Side-chain swaps in a nanobody designed against Blattabacterium thioredoxin

Target, thioredoxin from Blattabacterium: MLQEINDGNFEKLISESKNPVMVDFWAPWCAPCRALSILLEEIFSEYHTKVSVFKLNVDNNPKISSKYGIRSIPTMIFFKNGKKKDLHIGILSKEDIRKKLDALIVT

Starting nanobody, numbered sequentially along the chain: QLQLVESGGGLVQAGGSMRLSCAASGTITGYVVGWHRQAPGKQRELVAKIFREFTYYDDSVKGRFTISRDNTKNTVYLQMNSLKVEDTAVYYCAAERIYYSDEEYWGQGTQVTVSS

All structures and effects on binding described here are computed predictions, and none was measured in a laboratory.

1. The starting nanobody serves as the initial reference and receives Y99T+S101I in CDR3. Its Y99 rests against target E46 and Y47 and hydrogen-bonds to target D102, while its S101 bonds to the backbone of target T49. The pair is predicted to leave binding essentially unchanged and is not kept. T99 still touches E46 and Y47, but I101 only grazes T49. New contacts from binder I98 and Y100 may offset the lost hydrogen bonds.

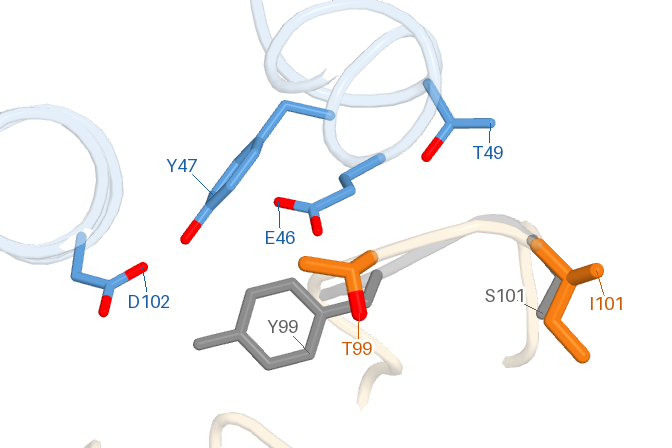
Y99T+S101I near target E46, Y47, T49 and D102, with old side chains in gray, new ones in orange and target residues in blue. Here and below, any dashes link polar atoms that lie close in one sampled model; the description keeps to bonds found in a majority of the models.

2. S101G removes the side chain of the serine that bonds to the backbone of target T49. Carrying it, the binder is expected to attach about as firmly as before, and the reference stands. G101 hydrogen-bonds through its own backbone to target T49 and K50, which suggests that the serine hydroxyl is dispensable.

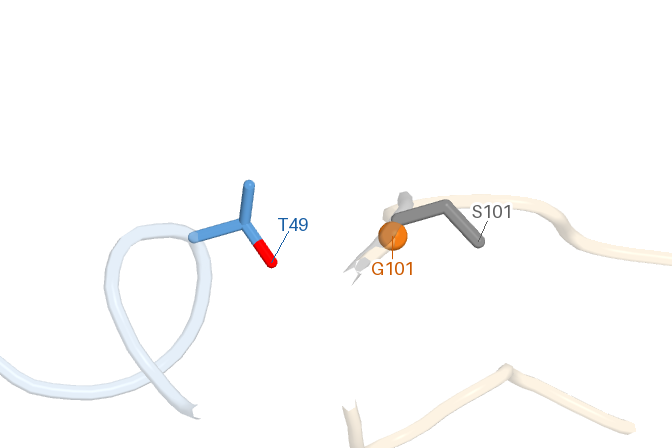
S101G beside target T49.

3. Y99F retains the ring that lies against target E46 and Y47 and removes the hydroxyl that bonds to target D102. The swap is predicted to benefit binding, and this mutant becomes the reference. F99 keeps both packing partners while the loop adjusts: binder I98 moves from target I105 to Y47, and binder Y100 gains a backbone hydrogen bond to target H48. The links from binder R52 to target E95 and from binder S101 to target T49 disappear. Losing the hydroxyl may free the loop to settle more favorably.

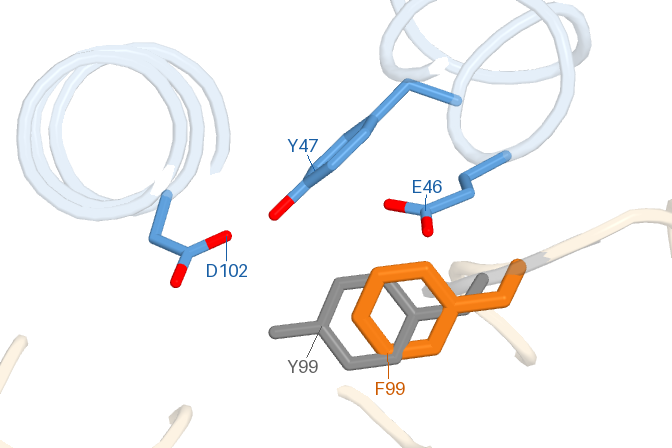
Y99F with target E46, Y47 and D102.

4. F54W enlarges a CDR2 ring that sits on the target helix at D102, A103 and V106. In this binder, the swap reduces modelled binding and is dropped. W54 touches the same residues, so the contacts do not explain the decline, although the bulkier indole may fit the surface less well.

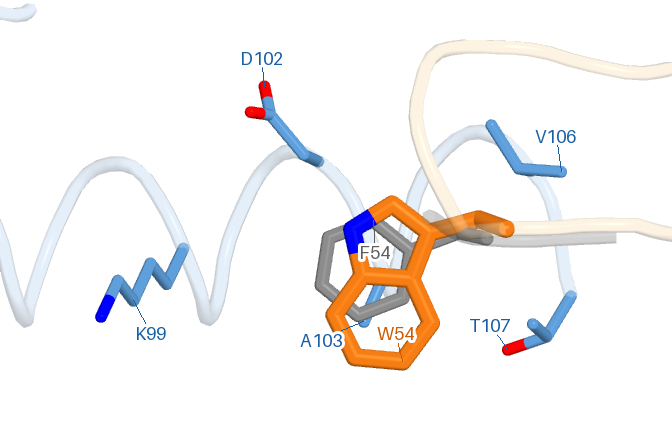
F54W with target K99, D102, A103, V106 and T107.

5. F54V replaces the same ring, on target D102, A103 and V106, with a short branched side chain. It yields a much looser predicted binder, and F54 stays. The mutant cannot be placed reliably on the target. Taken with the tryptophan result, this suggests that the site needs a side chain of about phenylalanine's size and shape.

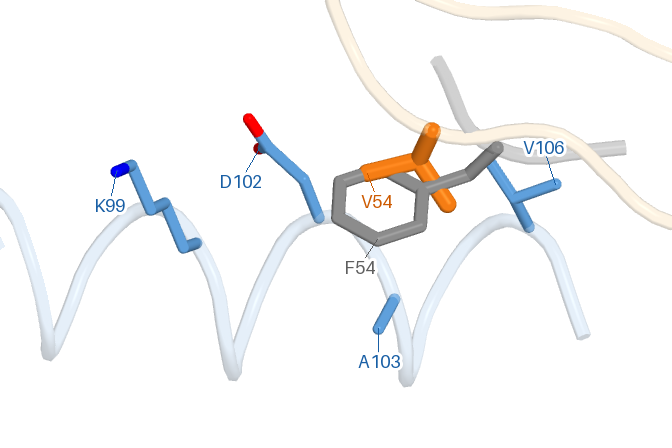
F54V with target K99, D102, A103 and V106.

6. Y100F removes the hydroxyl from a CDR3 residue that leans on target S45 and E46 and bonds through its backbone to target E46 and H48. The substitution is roughly neutral for predicted affinity and is not adopted. F100 reproduces all of these contacts, so the hydroxyl appears to contribute little.

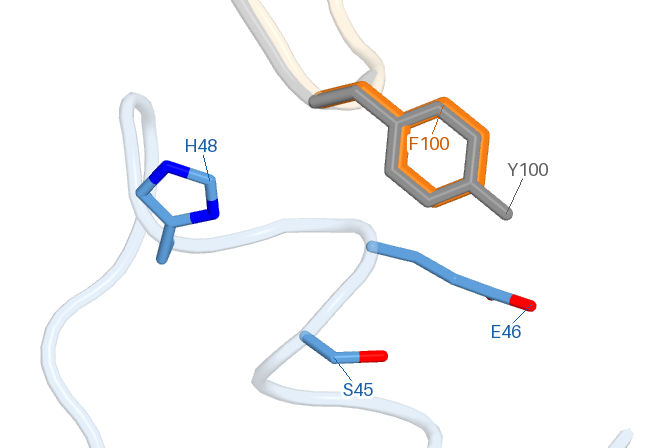
Y100F with target S45, E46 and H48.

7. Y100G deletes the entire side chain that lies on target S45 and E46. It greatly weakens predicted binding and is discarded. No dependable arrangement of the complex emerges. Glycine could in principle make the same backbone bonds, so the likely causes are lost ring packing and a more flexible loop.

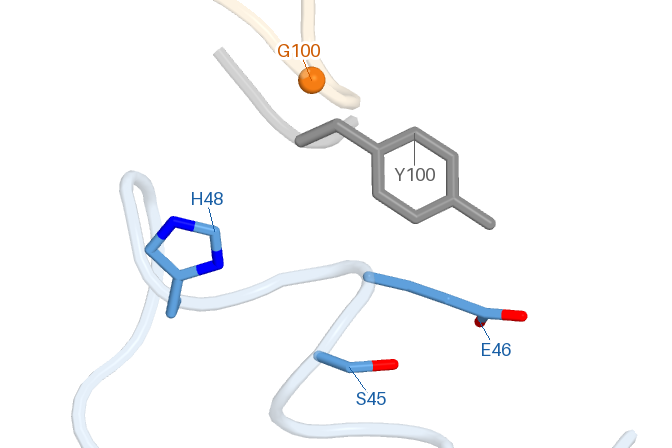
Y100G with target S45, E46 and H48.

8. R52N exchanges the CDR2 arginine that forms a salt bridge with target D102 for a shorter, neutral amide. With this swap, the binder is expected to hold on with about equal firmness, and the reference is retained. N52 scarcely reaches target D102, implying that the salt bridge is not essential.

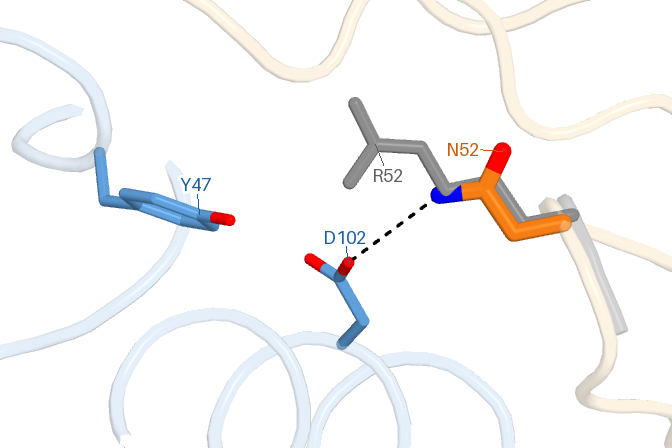
R52N near target Y47 and D102.

9. E96G+F99Y removes the CDR3 glutamate that packs and pairs with target K50, and restores tyrosine where F99 meets target E46 and Y47. The combination is predicted to be highly detrimental and is rejected. Its bound position is uncertain. Tyrosine was already less favorable than phenylalanine, and losing the salt bridge probably adds to the cost, but E96G is not examined alone.

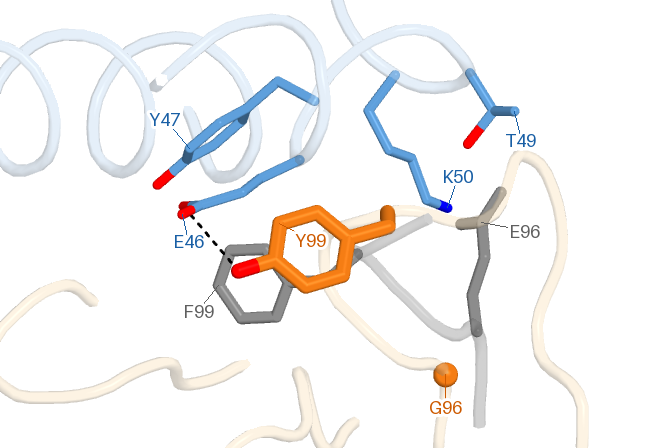
E96G+F99Y with target E46, Y47, T49 and K50.

10. I98E puts a carboxylate in place of the CDR3 isoleucine that contacts target Y47. In this binder, it sharply reduces computed binding, so I98 remains. The prediction settles on no trustworthy complex. A plausible reason is the cost of stripping water from a charge in a largely hydrophobic site.

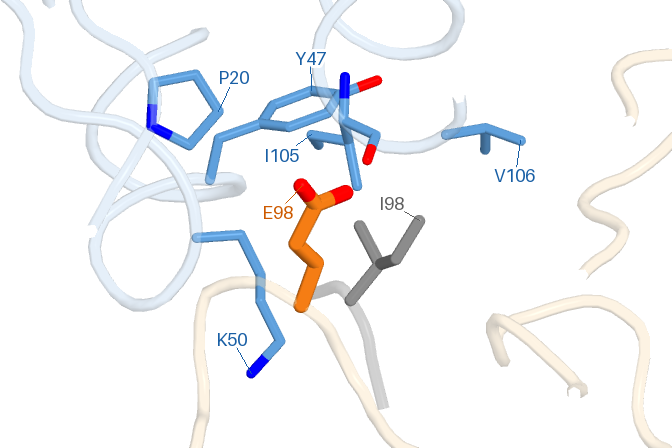
I98E laid onto the pose of the reference, with target P20, Y47, K50, I105 and V106.

11. R52L substitutes a hydrophobic side chain for the arginine paired with target D102. It yields a far looser modelled binder and is set aside. The mutant has no well-defined docking position. Because asparagine gave up the same salt bridge without penalty, the trouble more likely lies in leucine's shape or its nonpolar surface beside an acidic residue.

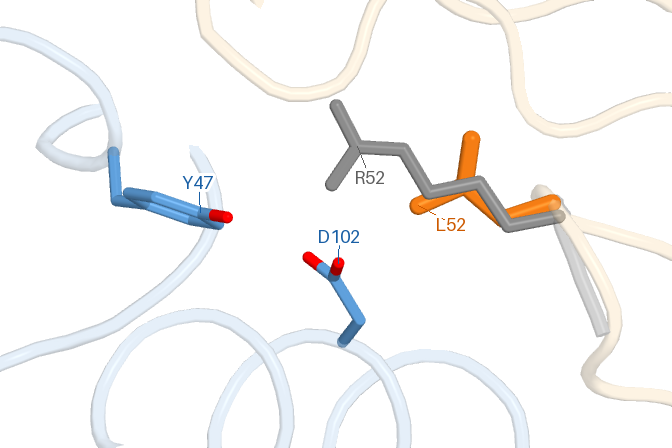
R52L laid onto the pose of the reference, with target Y47 and D102.

12. D102L alters the binder's own D102, in CDR3, which touches target T49 and forms a salt bridge with target K50. The substitution greatly reduces predicted affinity and is not kept. New contacts cannot be assigned with confidence. Leucine cannot complement the lysine's charge, and the result is consistent with K50 favoring acidic partners.

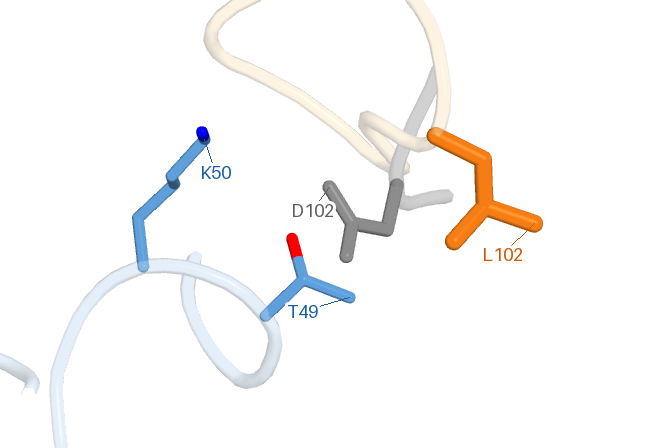
Binder D102L with target T49 and K50.

13. V32I+R52K enlarges a CDR1 residue that just brushes target I105 and changes the basic residue paired with target D102. The pair strengthens predicted binding and joins Y99F in the reference. I32 still only brushes I105, and K52 retains the salt bridge. These contacts do not account for the gain, and neither swap can be credited separately.

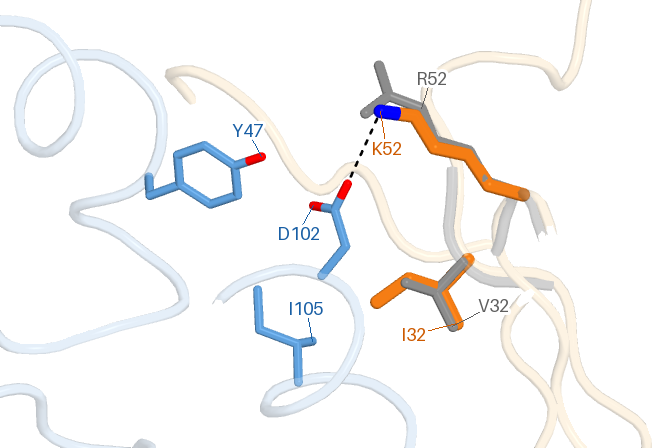
V32I+R52K with target Y47, D102 and I105.

14. Y100S places a small polar residue where tyrosine covers target S45 and E46 and makes backbone bonds to target E46 and H48. Carrying it, the binder is expected to attach far less firmly, and Y100 stays. S100 preserves only the backbone bond to E46. As with glycine, the loss points to a need for the ring.

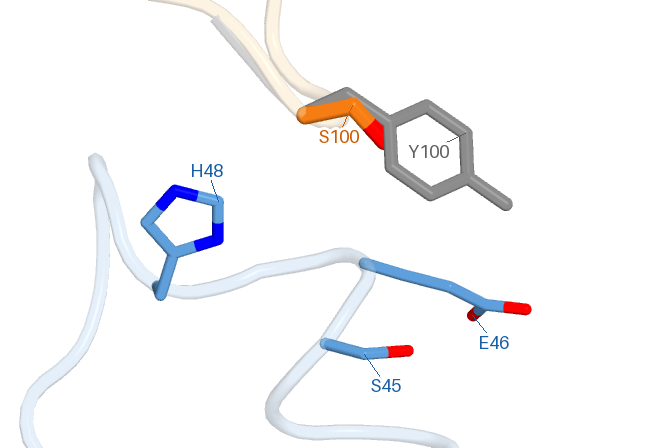
Y100S with target S45, E46 and H48.

15. F99R brings a positive charge to the position that lies against target E46 and Y47. It is predicted to be beneficial and enters the reference alongside V32I+R52K. R99 keeps that packing and adds a salt bridge to E46, which probably outweighs the nearby like charge of target R98. Elsewhere, binder E53 pairs with target K99 and binder I98 reaches target D102. Binder Y100 gives up target S45 and H48, and binder Y56 leaves target V106.

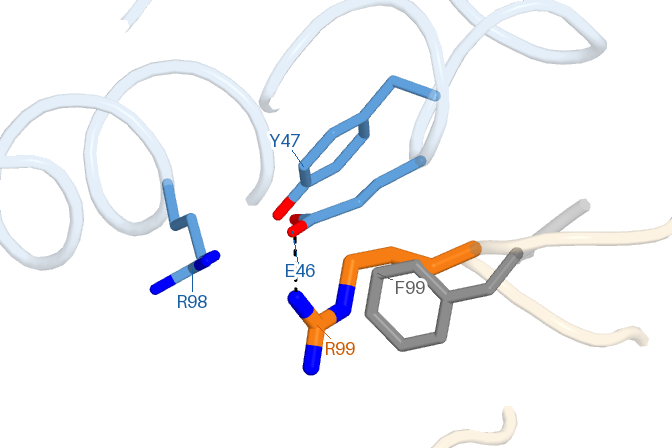
F99R with target E46, Y47 and R98.

16. E53Y+Y100N replaces both the CDR2 glutamate paired with target K99 and the tyrosine that packs and bonds with target E46. In this binder, the pair markedly reduces predicted binding and is dropped. Y53 finds no stable partner, and binder F54 loses contact with K99. N100 stays on E46 and hydrogen-bonds along the target backbone from S45 to H48. These bonds apparently cannot make up for the missing ring, the missing salt bridge or both.

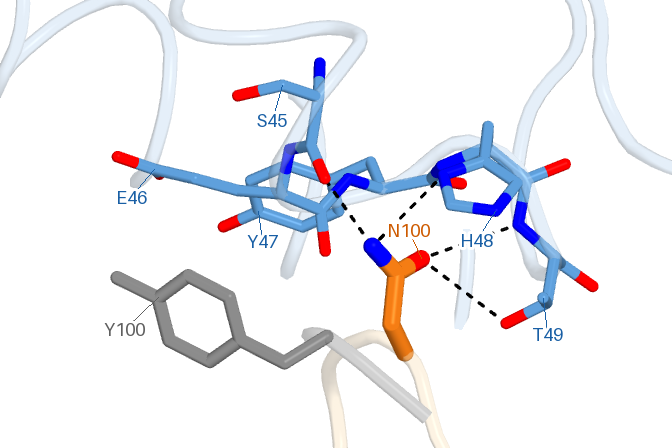
Y100N with target S45, E46, Y47, H48 and T49.

17. K49M+T55L makes two CDR2 positions more hydrophobic: K49 rests on target V106, and T55 skims target V106 and T107. The pair yields a much looser computed binder and is not carried forward. With no reliable complex to inspect, the cause is unclear, and either swap could be responsible.

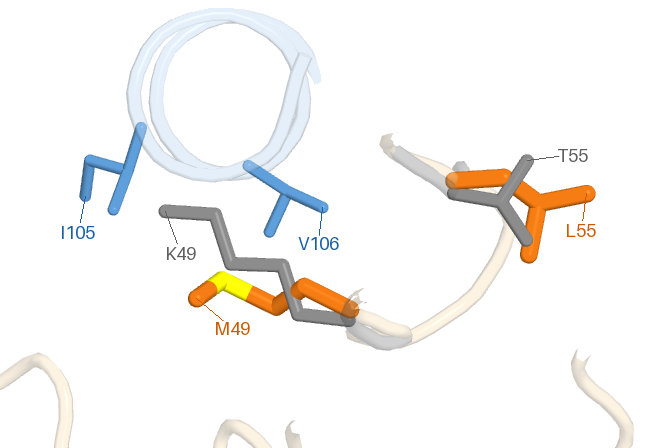
K49M+T55L laid onto the pose of the reference, with target I105 and V106.

18. R99E reverses the charge of the residue that lies on target E46 and Y47, pairs with E46 and sits near target R98. The substitution severely reduces predicted affinity, so R99 is retained. E99 loses the packing and places a negative charge near E46, while binder Y100 loses its backbone bond to that residue. Repulsion probably displaces the loop, since the neutral and positive residues tried here are all tolerated.

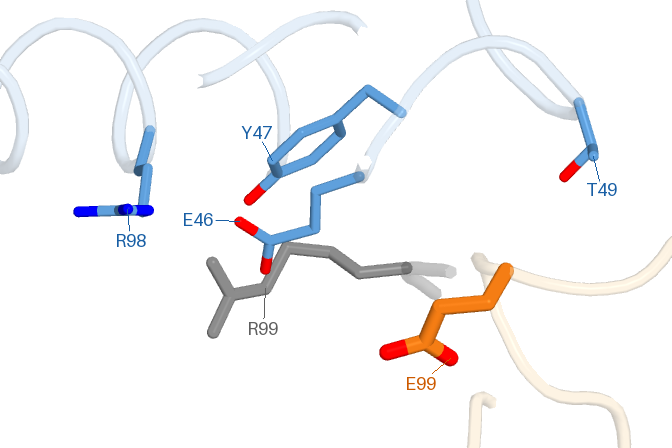
R99E with target E46, Y47, T49 and R98.

19. F51Y adds a hydroxyl to the CDR2 ring that contacts target D102 and V106. It leaves predicted binding about the same, and the reference stands. Y51 keeps both contacts, and its hydroxyl seems neither to find a partner nor to interfere.

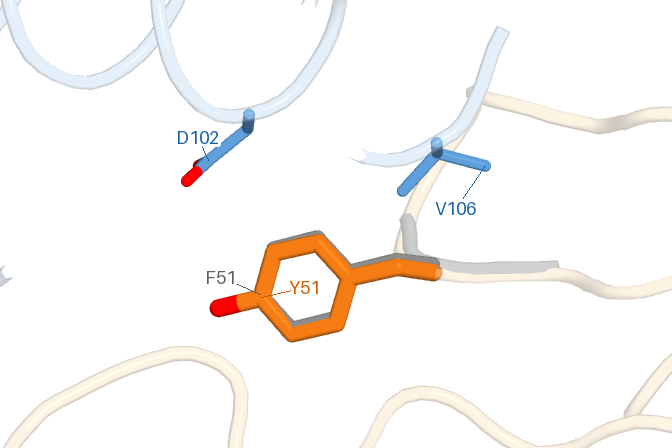
F51Y with target D102 and V106.

The best design carries V32I+R52K+Y99R relative to the start. It is predicted to bind far better than the starting nanobody, and its interface is modelled with confidence.

Final sequence: QLQLVESGGGLVQAGGSMRLSCAASGTITGYIVGWHRQAPGKQRELVAKIFKEFTYYDDSVKGRFTISRDNTKNTVYLQMNSLKVEDTAVYYCAAERIRYSDEEYWGQGTQVTVSS

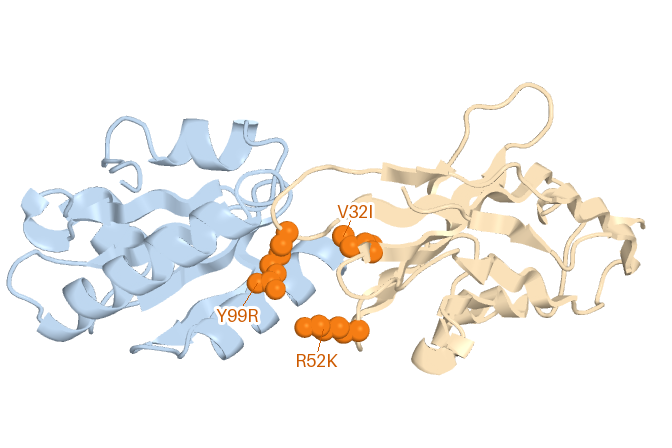
The whole final complex, with the target in pale blue, the binder in pale orange and the side chains that differ from the start as orange spheres.

The predictions favor a binder that engages two parts of this target. Along target E46 to K50, CDR3 does best with arginine at position 99 to pack against and pair with E46, an aromatic ring at 100, and acidic residues at 96 and 102 near K50. Along the target helix from K99 to V106, the favored binder offers hydrophobic I98, an aromatic ring at 51 and phenylalanine at 54, with E53 paired to target K99 and K49 resting on target V106. Binder position 52 suits a polar or basic residue, and lysine there is favored in combination with I32. Hydroxyl groups at binder positions 51, 100 and 101 appear optional.

The predictions argue against acids at binder positions 98 and 99, small residues at 100, valine or tryptophan at 54, and leucine at 52 or 102. They favor preserving fitted packing and complementary charge over simply adding hydrogen bonds or hydrophobic bulk.